# Working the binder interface on an IrrE N-terminal-like domain

Target, the IrrE N-terminal-like domain-containing protein from Bifidobacterium: MTDRILPITPSMTYGQMRTAVSQNTDIWVYSRHLPDPRMGCYDEDTQTIAIDIDLKYVQKRCTLVHELMHWKHGDQSCPGIASSKTERRARKDTALYLIDPMEYATLEGMYEGNKYKIASELNLTVQVVEDYMRILRDLC

Starting binder, a minibinder of 83 residues: SISPEELAKKLKEFIEEYRDKLSPETVEQMEKLLKIFEETGDEMLYPFIMGLLFDPENEKERVIAGRKFVKHALRYLKRVARQ

Co-folded model of the target and the binder:
């Protein structure tokens, strides 16, 4: 199996990411209402990513990246639940992909570790910032 | 929540509305996919039909989505046939 390379960059908006995925992969990204609390899912069998239509754009962007991490590793998460191991990997990969360490260090100092202010400044969900903070703690 | 019969009806309406804006080959393949969906009710075709019908916001996007719908749905069906 040929290695899958993410077709996006961290600086892209959600719309730019959808376009890049459409142009550079066989993934079909689509929107629909998903049952709470699910925000998205990736289906390896159909090569599709569902994104909940009701999400704010910051959530859609982070969710699309999360589902692309599942695609990169060939995880199956639709219609069921991904294993806790593959879900933890996807969260870790997403946080490391979307957060620049130097930018984070600056903002962490500025806001004294306030995850809500850091997330707002980085245009990321609080979950992604929390996942990044968890990674840093685990390195110590 | 949307029945296969209702989704098939909407796909049929899309094909008739866009017949003159899509190539004859694309239209032919969409009609083939519609027939397969009507005969099987295959839930695995829902992502492709839903994305075609509900994601595009204007006529240009719907024409592009029509071409991509055929590509993605046929690729899926070929994969299933090989299993």
């Amino acid at each position: 199996m040929t290695d899958r390379i993410l077709p996006i960059t961290p600086s892209m908006t959600y719309g730019q990411m959808r376009t890049a995925v459409s142009q550079n992969t066989d993934i079909w990204v689509y929107s629909r209402h998903l049952p709470d609390p699910r925000m998205g899912c990736y289906d390896e069998d159909t090569q599709t990513i569902a994104i909940d239509i009701d999400l704010k754009y910051v959530q859609k962007r982070c969710t699309l990246v999360h589902e692309l991490m599942h695609w990169k590793h060939g995880d199956q998460s639709c219609p069921g639940i991904a294993s806790s191991k593959t879900e933890r990997r996807a969260r870790k990969d997403t946080a490391l992909y979307l957060i620049d360490p130097m930018e984070y260090a600056t903002l962490e100092g500025m806001y004294e570790g306030n995850k809500y202010k850091i997330a707002s400044e980085l245009n990321l969900t609080v979950q992604v910032v929390e996942d990044y903070m968890r990674i840093l703690r685990d390195l110590c | 929540s949307i029945s296969p019969e209702e989704l098939a009806k909407k796909l049929k309406e899309f094909i008739e509305e866009y017949r003159d804006k899509l190539s004859p080959e694309t239209v032919e393949q969409m009609e083939k996919l519609l027939k397969i969906f009507e005969e099987t009710g295959d839930e695995m075709l829902y992502p492709f039909i839903m994305g075609l019908l509900f994601d595009p916001e204007n006529e240009k996007e719907r024409v592009i989505a029509g071409r991509k719908f055929v590509k993605h749905a046929l690729r899926y069906l070929k994969r299933v046939a090989r299993q």

Nothing here is measured: the structures are computed, and each verdict on binding is read from a predicted score for the interface.

## Helix 3 and the loop at T46

Q: Round 1 makes two mutations on the binder's helix 3, M44Q and L52N. In the starting design, M44 packs against the target's T46, while L52 only grazes the target's W28. Would the M44Q, L52N variant hurt the binder's grip on the target?

A: Yes, it is predicted to weaken binding by a large margin, so the starting design remains the baseline. The model no longer settles on a trustworthy placement for the binder, so there are no new contacts to read. One plausible reason is that N52 sets a polar amide beside the large, mostly nonpolar W28. The mutations come as a pair, though, and the blame can't be divided.

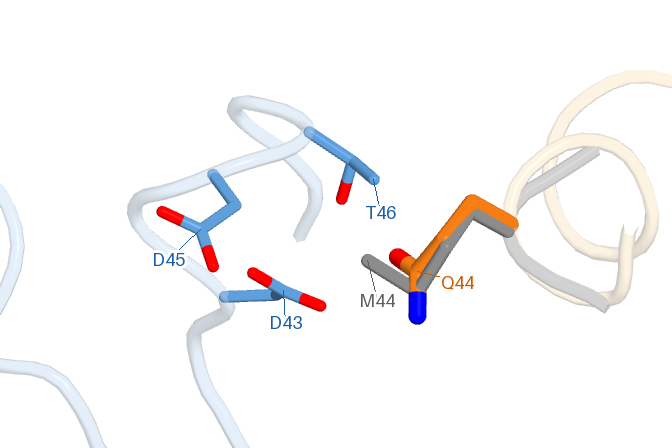
M44Q laid onto the earlier design's pose, with the old side chain gray, the new one orange and the target's D43, D45 and T46 blue. Throughout, dashed lines are the polar contacts of just the one model drawn; some don't hold up in repeat predictions, and the text doesn't count them.

Q: Round 2 returns to position 44 with M44Y and adds A65L on helix 5. M44 still packs on the target's T46, and A65 has only a marginal contact with W28. Could you let me know, if it isn't too much trouble, whether this pair is likely to hurt the interaction with the target?

A: No, it should actually help: binding is predicted to be better, and the double mutant becomes the baseline. The whole pose shifts. Y44 finds no lasting contact with the target, while L65 packs on W28, joined there by the binder's L52. F48 now reaches the target's Y30 but leaves T46, and P47 loses its backbone hydrogen bond to W28. With so much moving at once, the contacts don't show which mutation helps, or why.

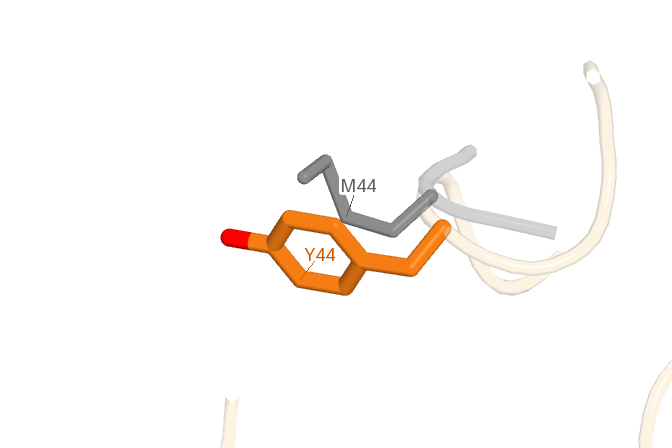
M44Y, with the old binder laid onto the new pose; no target residue lies close enough to be drawn.

## Helix 5 along S22 to W28

Q: Round 3 mutates two neighbors on helix 5, K68I and F69E. In the baseline, the side chain of K68 hydrogen-bonds to the target's backbone at S22, T25 and I27 and packs on W28. F69 also packs on W28. Does K68I with F69E cost us anything in binding to the target?

A: Yes, much of the predicted binding is lost, and the baseline stands. Once more the model has no placement it trusts. Isoleucine can't form the hydrogen bonds that lysine's side chain makes to the target's backbone, which probably matters here. F69E also brings a negative charge to W28, so the pair leaves each mutation's share unknown.

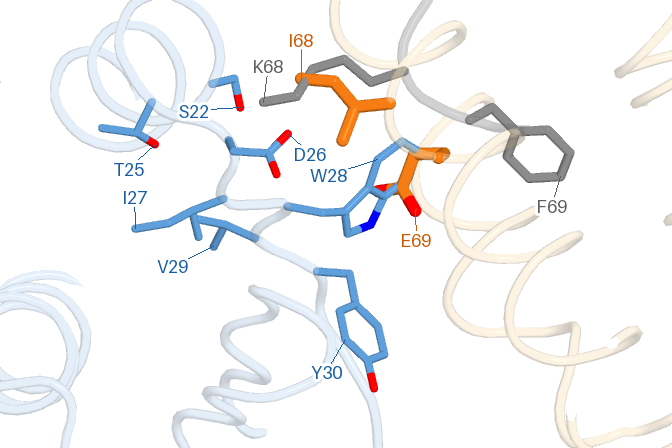
K68I and F69E laid onto the earlier design's pose, with the target's S22, T25, D26, I27, W28, V29 and Y30.

## Helix 3 beside R32

Q: Round 4 combines Y44E and P47A on helix 3. Y44 has no steady partner on the target, and P47 packs on the target's Y30. Is the Y44E, P47A variant worth pursuing for binding?

A: Yes, it is predicted to bind better, and it becomes the baseline. E44 forms a salt bridge with the target's R32, and A47 packs on that same arginine. Nearby, the binder's D55 gains a salt bridge with the target's R18, while E57 gives up its own. A likely reason is the new pairing of opposite charges at R32, although P47A arrives with it and may contribute.

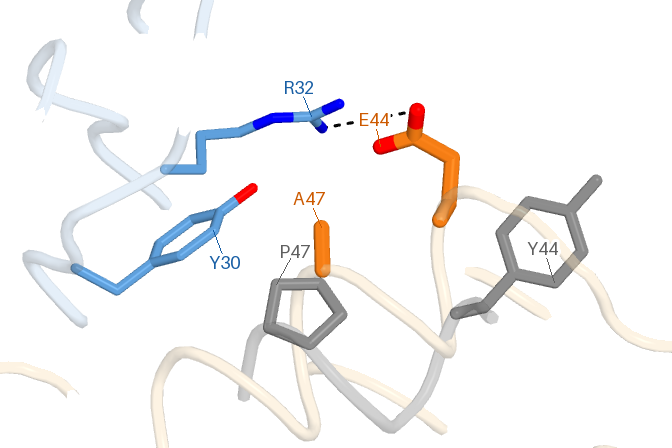
Y44E and P47A beside the target's Y30 and R32.

Q: Round 5 changes the same two positions again, with E44M and A47D. E44 holds the salt bridge to the target's R32, and A47 packs on R32. Does this pair confer improved recognition of the target?

A: No, predicted recognition worsens a great deal, and the baseline is kept. M44 now only brushes the target's Y30. D47 still packs on R32 and makes a salt bridge of its own with it, so the charge pairing has moved, not vanished. Farther off, the binder's R79 loses its contact with the target's P79. These contacts don't account for so large a drop.

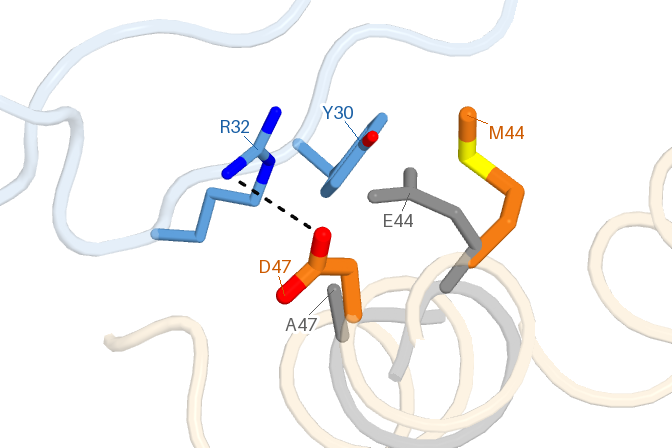
E44M and A47D beside the target's Y30 and R32.

## Helix 5 between D26 and T48

Q: Round 6 is a single mutation on helix 5, H72A. H72 is well occupied: its side chain hydrogen-bonds to the target's backbone at D26, T46 and Q47, and it packs on W28, Q47 and T48. Would the H72A variant hurt the binder's grip on the target?

A: No, it is predicted to improve it, and by a large margin, so A72 joins the baseline. The alanine keeps only the packing on W28. One turn earlier in the helix, K68 gains hydrogen bonds to the backbone of the target's T25 and I27, while R75 gives up its salt bridge with the target's D26. Perhaps the smaller side chain leaves K68 room to settle. The round also shows that a residue with many contacts isn't necessarily a helpful one.

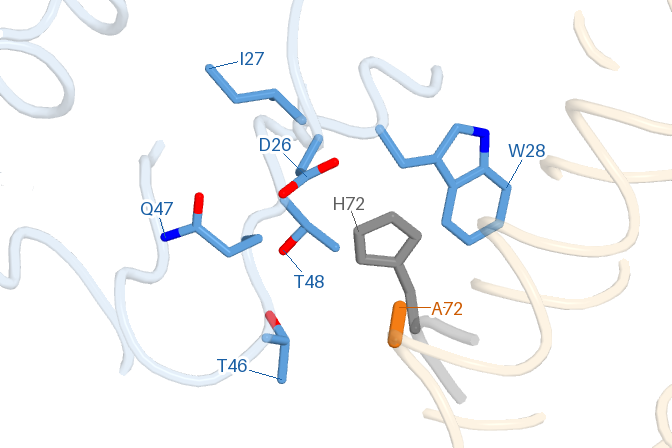
H72A beside the target's D26, I27, W28, T46, Q47 and T48.

## Helix 4 beside R18

Q: Round 7 pairs E57Q on helix 4 with R75L on helix 5. The binder's E57 packs on the target's Y14, R18 and Y57 and hydrogen-bonds to Y57. R75 packs on the target's D45 and T46. Is this pair likely to hurt the interaction with the target, if you don't mind my asking?

A: Yes, it likely hurts it, and the predicted loss is large; the baseline stays put. Q57 touches only R18, and L75 touches only T46. The binder's E61 does pick up a hydrogen bond to the target's S22. One possible reason is that R75L removes a positive charge from beside the acidic D45, but the pair can't tell us whether that or E57Q weighs more.

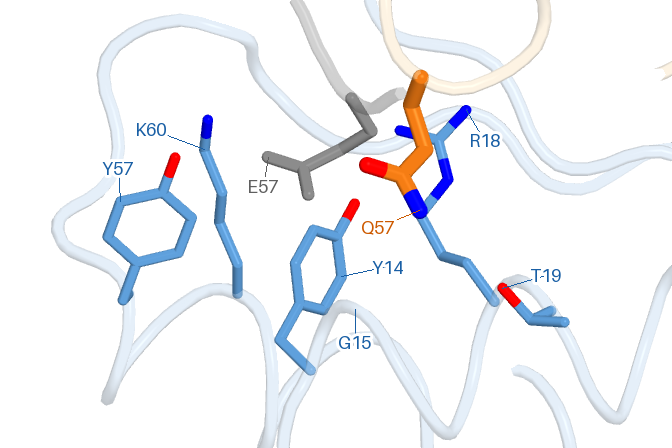
E57Q beside the target's Y14, G15, R18, T19, Y57 and K60.

Q: Round 8 tries E57Q again, this time with F48L on helix 3. E57 has the same contacts as before, and F48 packs on the target's W28 and Y30. Does F48L with E57Q cost us anything in binding to the target?

A: Yes, binding is predicted to fall sharply, and the baseline doesn't change. L48 still packs on both W28 and Y30, and the binder's L52 and L65 now pack on W28 too. Q57 again keeps only R18. Leucine lacks the aromatic ring of phenylalanine, which may suit W28 and Y30 less well, but E57Q is present here as well and could be responsible.

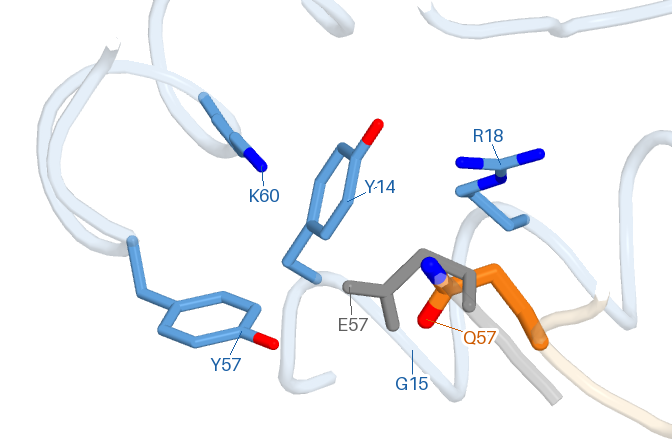
E57Q beside the target's Y14, G15, R18, Y57 and K60.

## Helix 5 from W28 to D45

Q: Round 9 puts back the residue the starting design had at position 65, with L65A. L65 makes only a slight contact with the target's W28. Is the L65A variant worth pursuing for binding?

A: Yes, it is predicted to bind better, and it becomes the baseline. A65 touches W28 as lightly as L65 did, so the local contact doesn't explain the gain. The differences appear elsewhere: the binder's N58 now hydrogen-bonds to the target's R18 and to the backbone of V29, and E61 bonds to S22, while E57 lets go of Y14 and Y57.

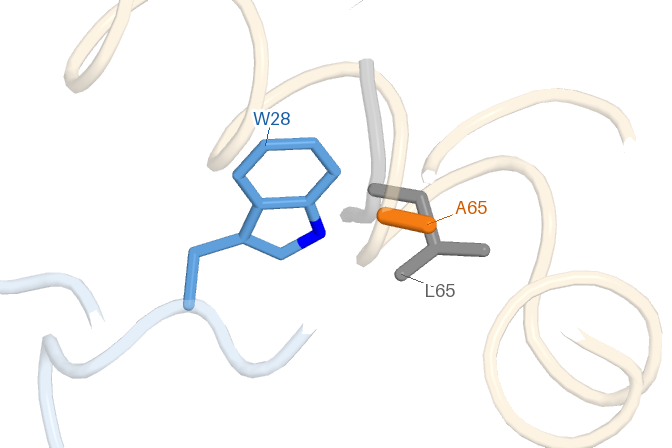
L65A beside the target's W28.

Q: Round 10 mutates two helix 5 positions, A72Q and R79Y. A72 lightly touches the target's W28, T46 and T48. R79 forms salt bridges with the target's D43 and D45 and packs on D45 and P79. Does this pair confer improved recognition of the target?

A: No, predicted recognition worsens greatly, to the point that the model can't place the binder with confidence. The baseline holds. Tyrosine has no positive charge to offer D43 and D45, which is a likely part of the problem. The larger Q72 may add to it, and the round doesn't separate the two.

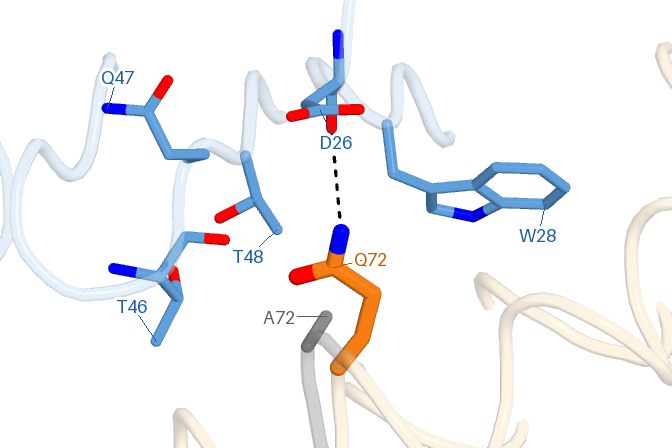
A72Q beside the target's D26, W28, T46, Q47 and T48.

## Around W28 and the G15 to T19 helix

Q: Round 11 is L52V on helix 3. L52 just reaches the target's W28. Would the L52V variant hurt the binder's grip on the target?

A: No, predicted binding should hold steady, and with no gain the baseline keeps L52. V52 packs on W28 somewhat more firmly. Both side chains are nonpolar, which probably explains why the swap matters so little.

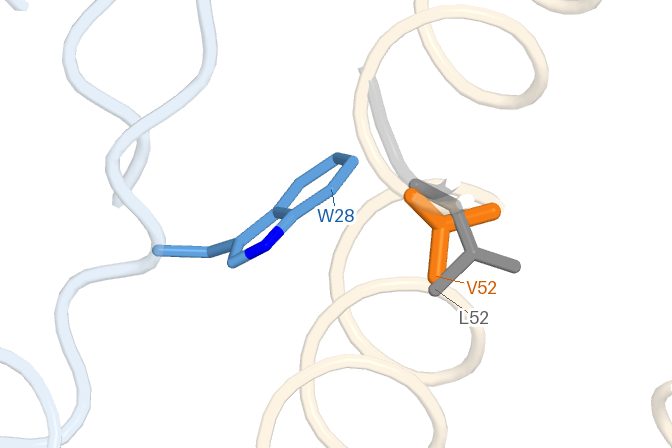
L52V beside the target's W28.

Q: Round 12 is K60R on helix 4. K60 sits at the edge of the interface, with faint contacts to the target's G15 and T19. Could you say whether K60R is likely to hurt the interaction with the target?

A: No, the interaction is predicted to stay about the same, and K60 remains in the baseline. R60 hydrogen-bonds to the backbone of G15 and to T19, yet the prediction barely responds. The positive charge is unchanged, and the added bonds may simply be worth little at this edge.

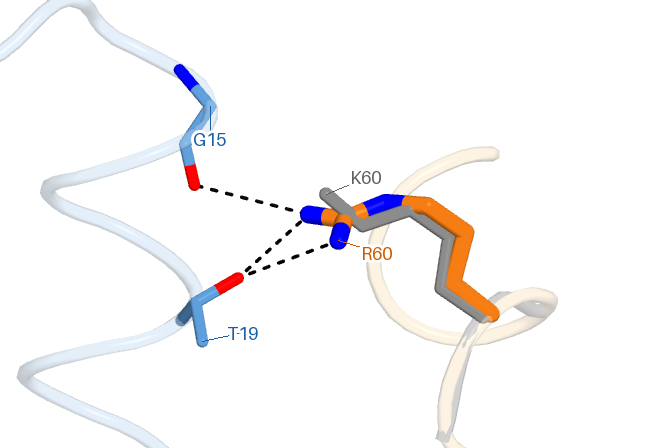
K60R beside the target's G15 and T19.

Q: Round 13 is F69W on helix 5. F69 packs on the target's W28. Does F69W cost us anything in binding to the target?

A: No cost; binding is predicted to hold, and the baseline retains F69. W69 packs on W28 just as F69 does. Both are nonpolar enough to sit against that ring, so the larger side chain seems to add nothing.

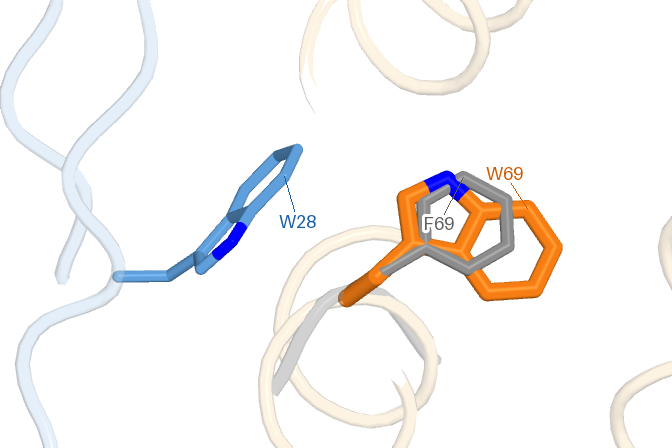
F69W beside the target's W28.

## Helix 4 and the loop after it

Q: Round 14 is N58D on helix 4. N58 hydrogen-bonds to the target's R18 and to the backbone of V29. Is the N58D variant worth pursuing for binding?

A: Not for binding, which is predicted to be essentially unchanged, so N58 stays in the baseline. D58 makes no lasting contact, and the binder's E61 loses its bond to the target's S22. In exchange, P56 packs on the target's I53, E57 on Y14 and A72 on W28. Those gains may offset the losses.

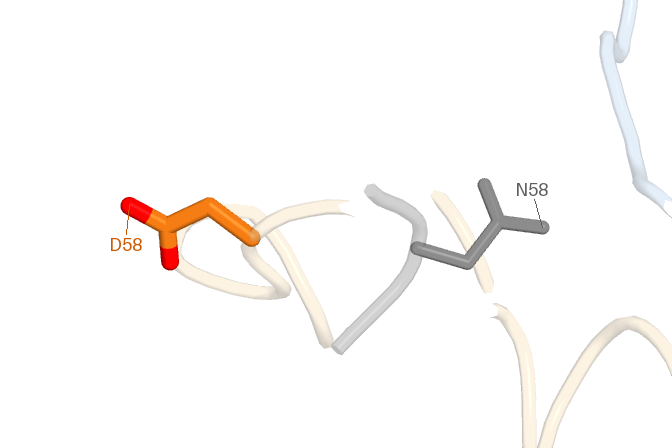
N58D, with the old binder laid onto the new pose; no target residue lies close enough to be drawn.

Q: Round 15 is E57F on helix 4. In the current baseline, E57 packs on the target's R18 alone. Does E57F confer improved recognition of the target?

A: No; predicted recognition is unaffected, and E57 is kept. F57 spreads over the target's Y14, G15, R18 and Y57, and N58 turns from R18 to W28. Meanwhile K68 loses its hydrogen bond to the backbone of V21 and its packing on S22. The new aromatic contacts are probably balanced by what K68 gives up.

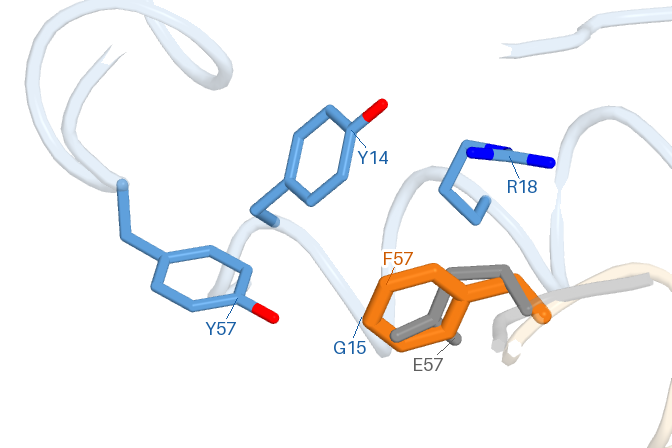
E57F beside the target's Y14, G15, R18 and Y57.

Q: Round 16 is E61R, in the loop after helix 4. E61 hydrogen-bonds to the target's S22 and Q23. Would the E61R variant hurt the binder's grip on the target?

A: Yes, it is predicted to weaken binding, plainly though not drastically, and E61 stays. R61 hydrogen-bonds to the target's T19 and packs on T19 and R18, but that puts two positive charges close together. Repulsion between R61 and R18 is the likely reason.

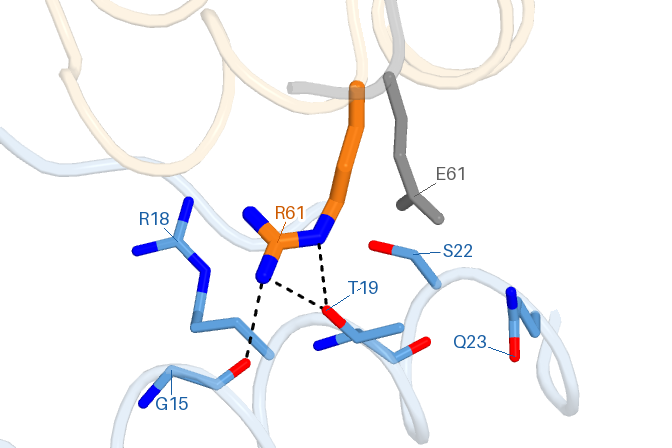
E61R beside the target's G15, R18, T19, S22 and Q23.

## From R32 across to T46

Q: Round 17 is A47S on helix 3. A47 packs on the target's R32. Is A47S likely to hurt the interaction with the target, if I may ask?

A: No, the interaction probably stays the same by this prediction, and the baseline keeps A47. S47 still packs on R32 and adds a hydrogen bond to it. That bond doesn't register as a gain, perhaps because E44 already pairs with R32.

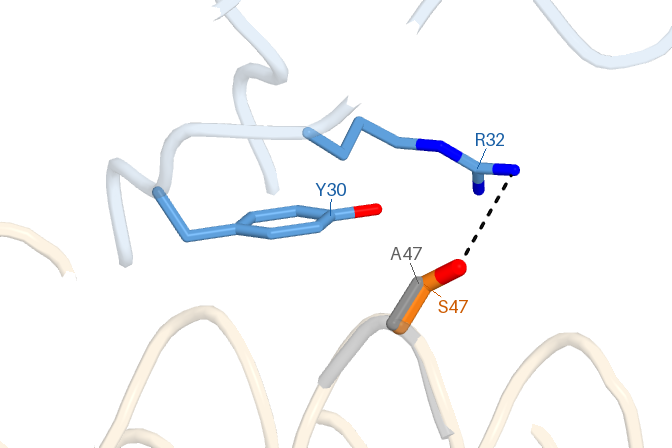
A47S beside the target's Y30 and R32.

Q: Round 18 is F69A on helix 5, at a position that packs on the target's W28. Does F69A cost us anything in binding to the target?

A: No cost; binding is predicted to hold, and F69 remains in place. Small as it is, A69 still packs on W28, though K68 loses its contacts with V21 and S22. The ring of F69 apparently contributes little.

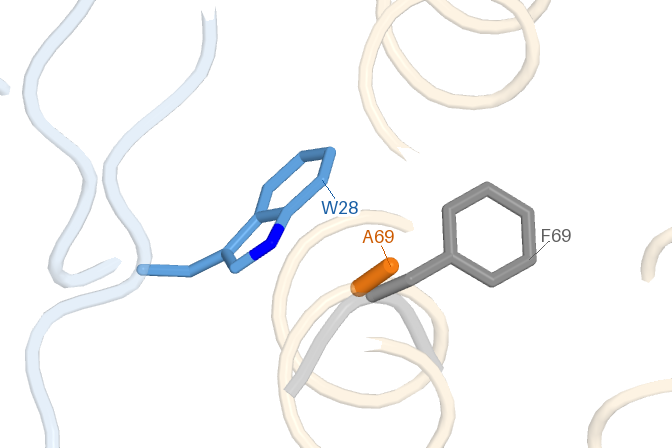
F69A beside the target's W28.

Q: Round 19 is Y76P on helix 5. Y76 has only a glancing contact with the target's T46. Is the Y76P variant worth pursuing for binding?

A: No, it is predicted to bind far worse, and the baseline is unchanged. P76 touches nothing on the target. The damage spreads: E44 loses its salt bridge with the target's R32 and ends up near the like-charged D43, and R79 loses D43 and P79. Proline fits poorly inside a helix, so a disturbed helix 5 is the likely cause.

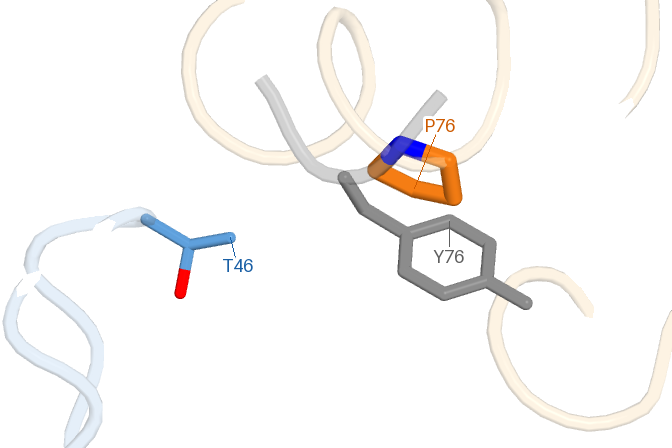
Y76P beside the target's T46.

## The best design and what this target wants

The best design by prediction is the baseline set in round 9, expected to bind far better than the start. It differs from the start by M44E, P47A and H72A: SISPEELAKKLKEFIEEYRDKLSPETVEQMEKLLKIFEETGDEELYAFIMGLLFDPENEKERVIAGRKFVKAALRYLKRVARQ

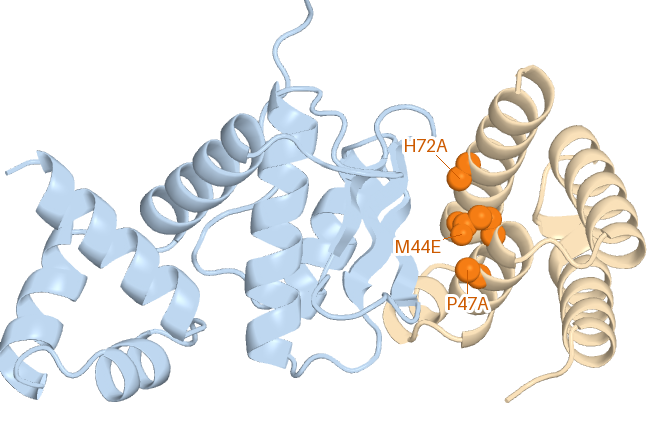
The whole final complex, target pale blue and binder pale orange, with the side chains that differ from the start as orange spheres.

The predictions favor a binder that answers this target's charges. On helix 3, an acidic residue at 44 suits the target's R32, with a small neighbor at 47; alanine and serine score alike there. D55, never mutated here, pairs with the target's R18. An acidic residue is also favored at 61, where a positive charge is predicted to hurt. At the far end of helix 5, R79 meets D43 and D45, and R75 lies close by. Both arginines look worth keeping, though each was replaced only alongside another mutation.

Between these charged points, K68 reaches the target's backbone from V21 to I27, so a long side chain that can hydrogen-bond seems right there, again on evidence from a pair. Around W28, the predictions favor nonpolar side chains without asking for bulk: 52 accepts leucine or valine, and 69 accepts phenylalanine, tryptophan or alanine. F48 looks worth keeping, but its one replacement was not tested alone. At 72, small is clearly favored over histidine.

Helix 4 is more forgiving. Positions 58 and 60 each tolerate the one change tried. At 57, glutamine appears in two failed pairs while phenylalanine is neutral, so the need there stays open.

What to avoid, by these predictions, is proline within helix 5, a positive charge near R18, and trust in contact counts alone: H72 had many contacts and was better gone, while several added hydrogen bonds changed nothing.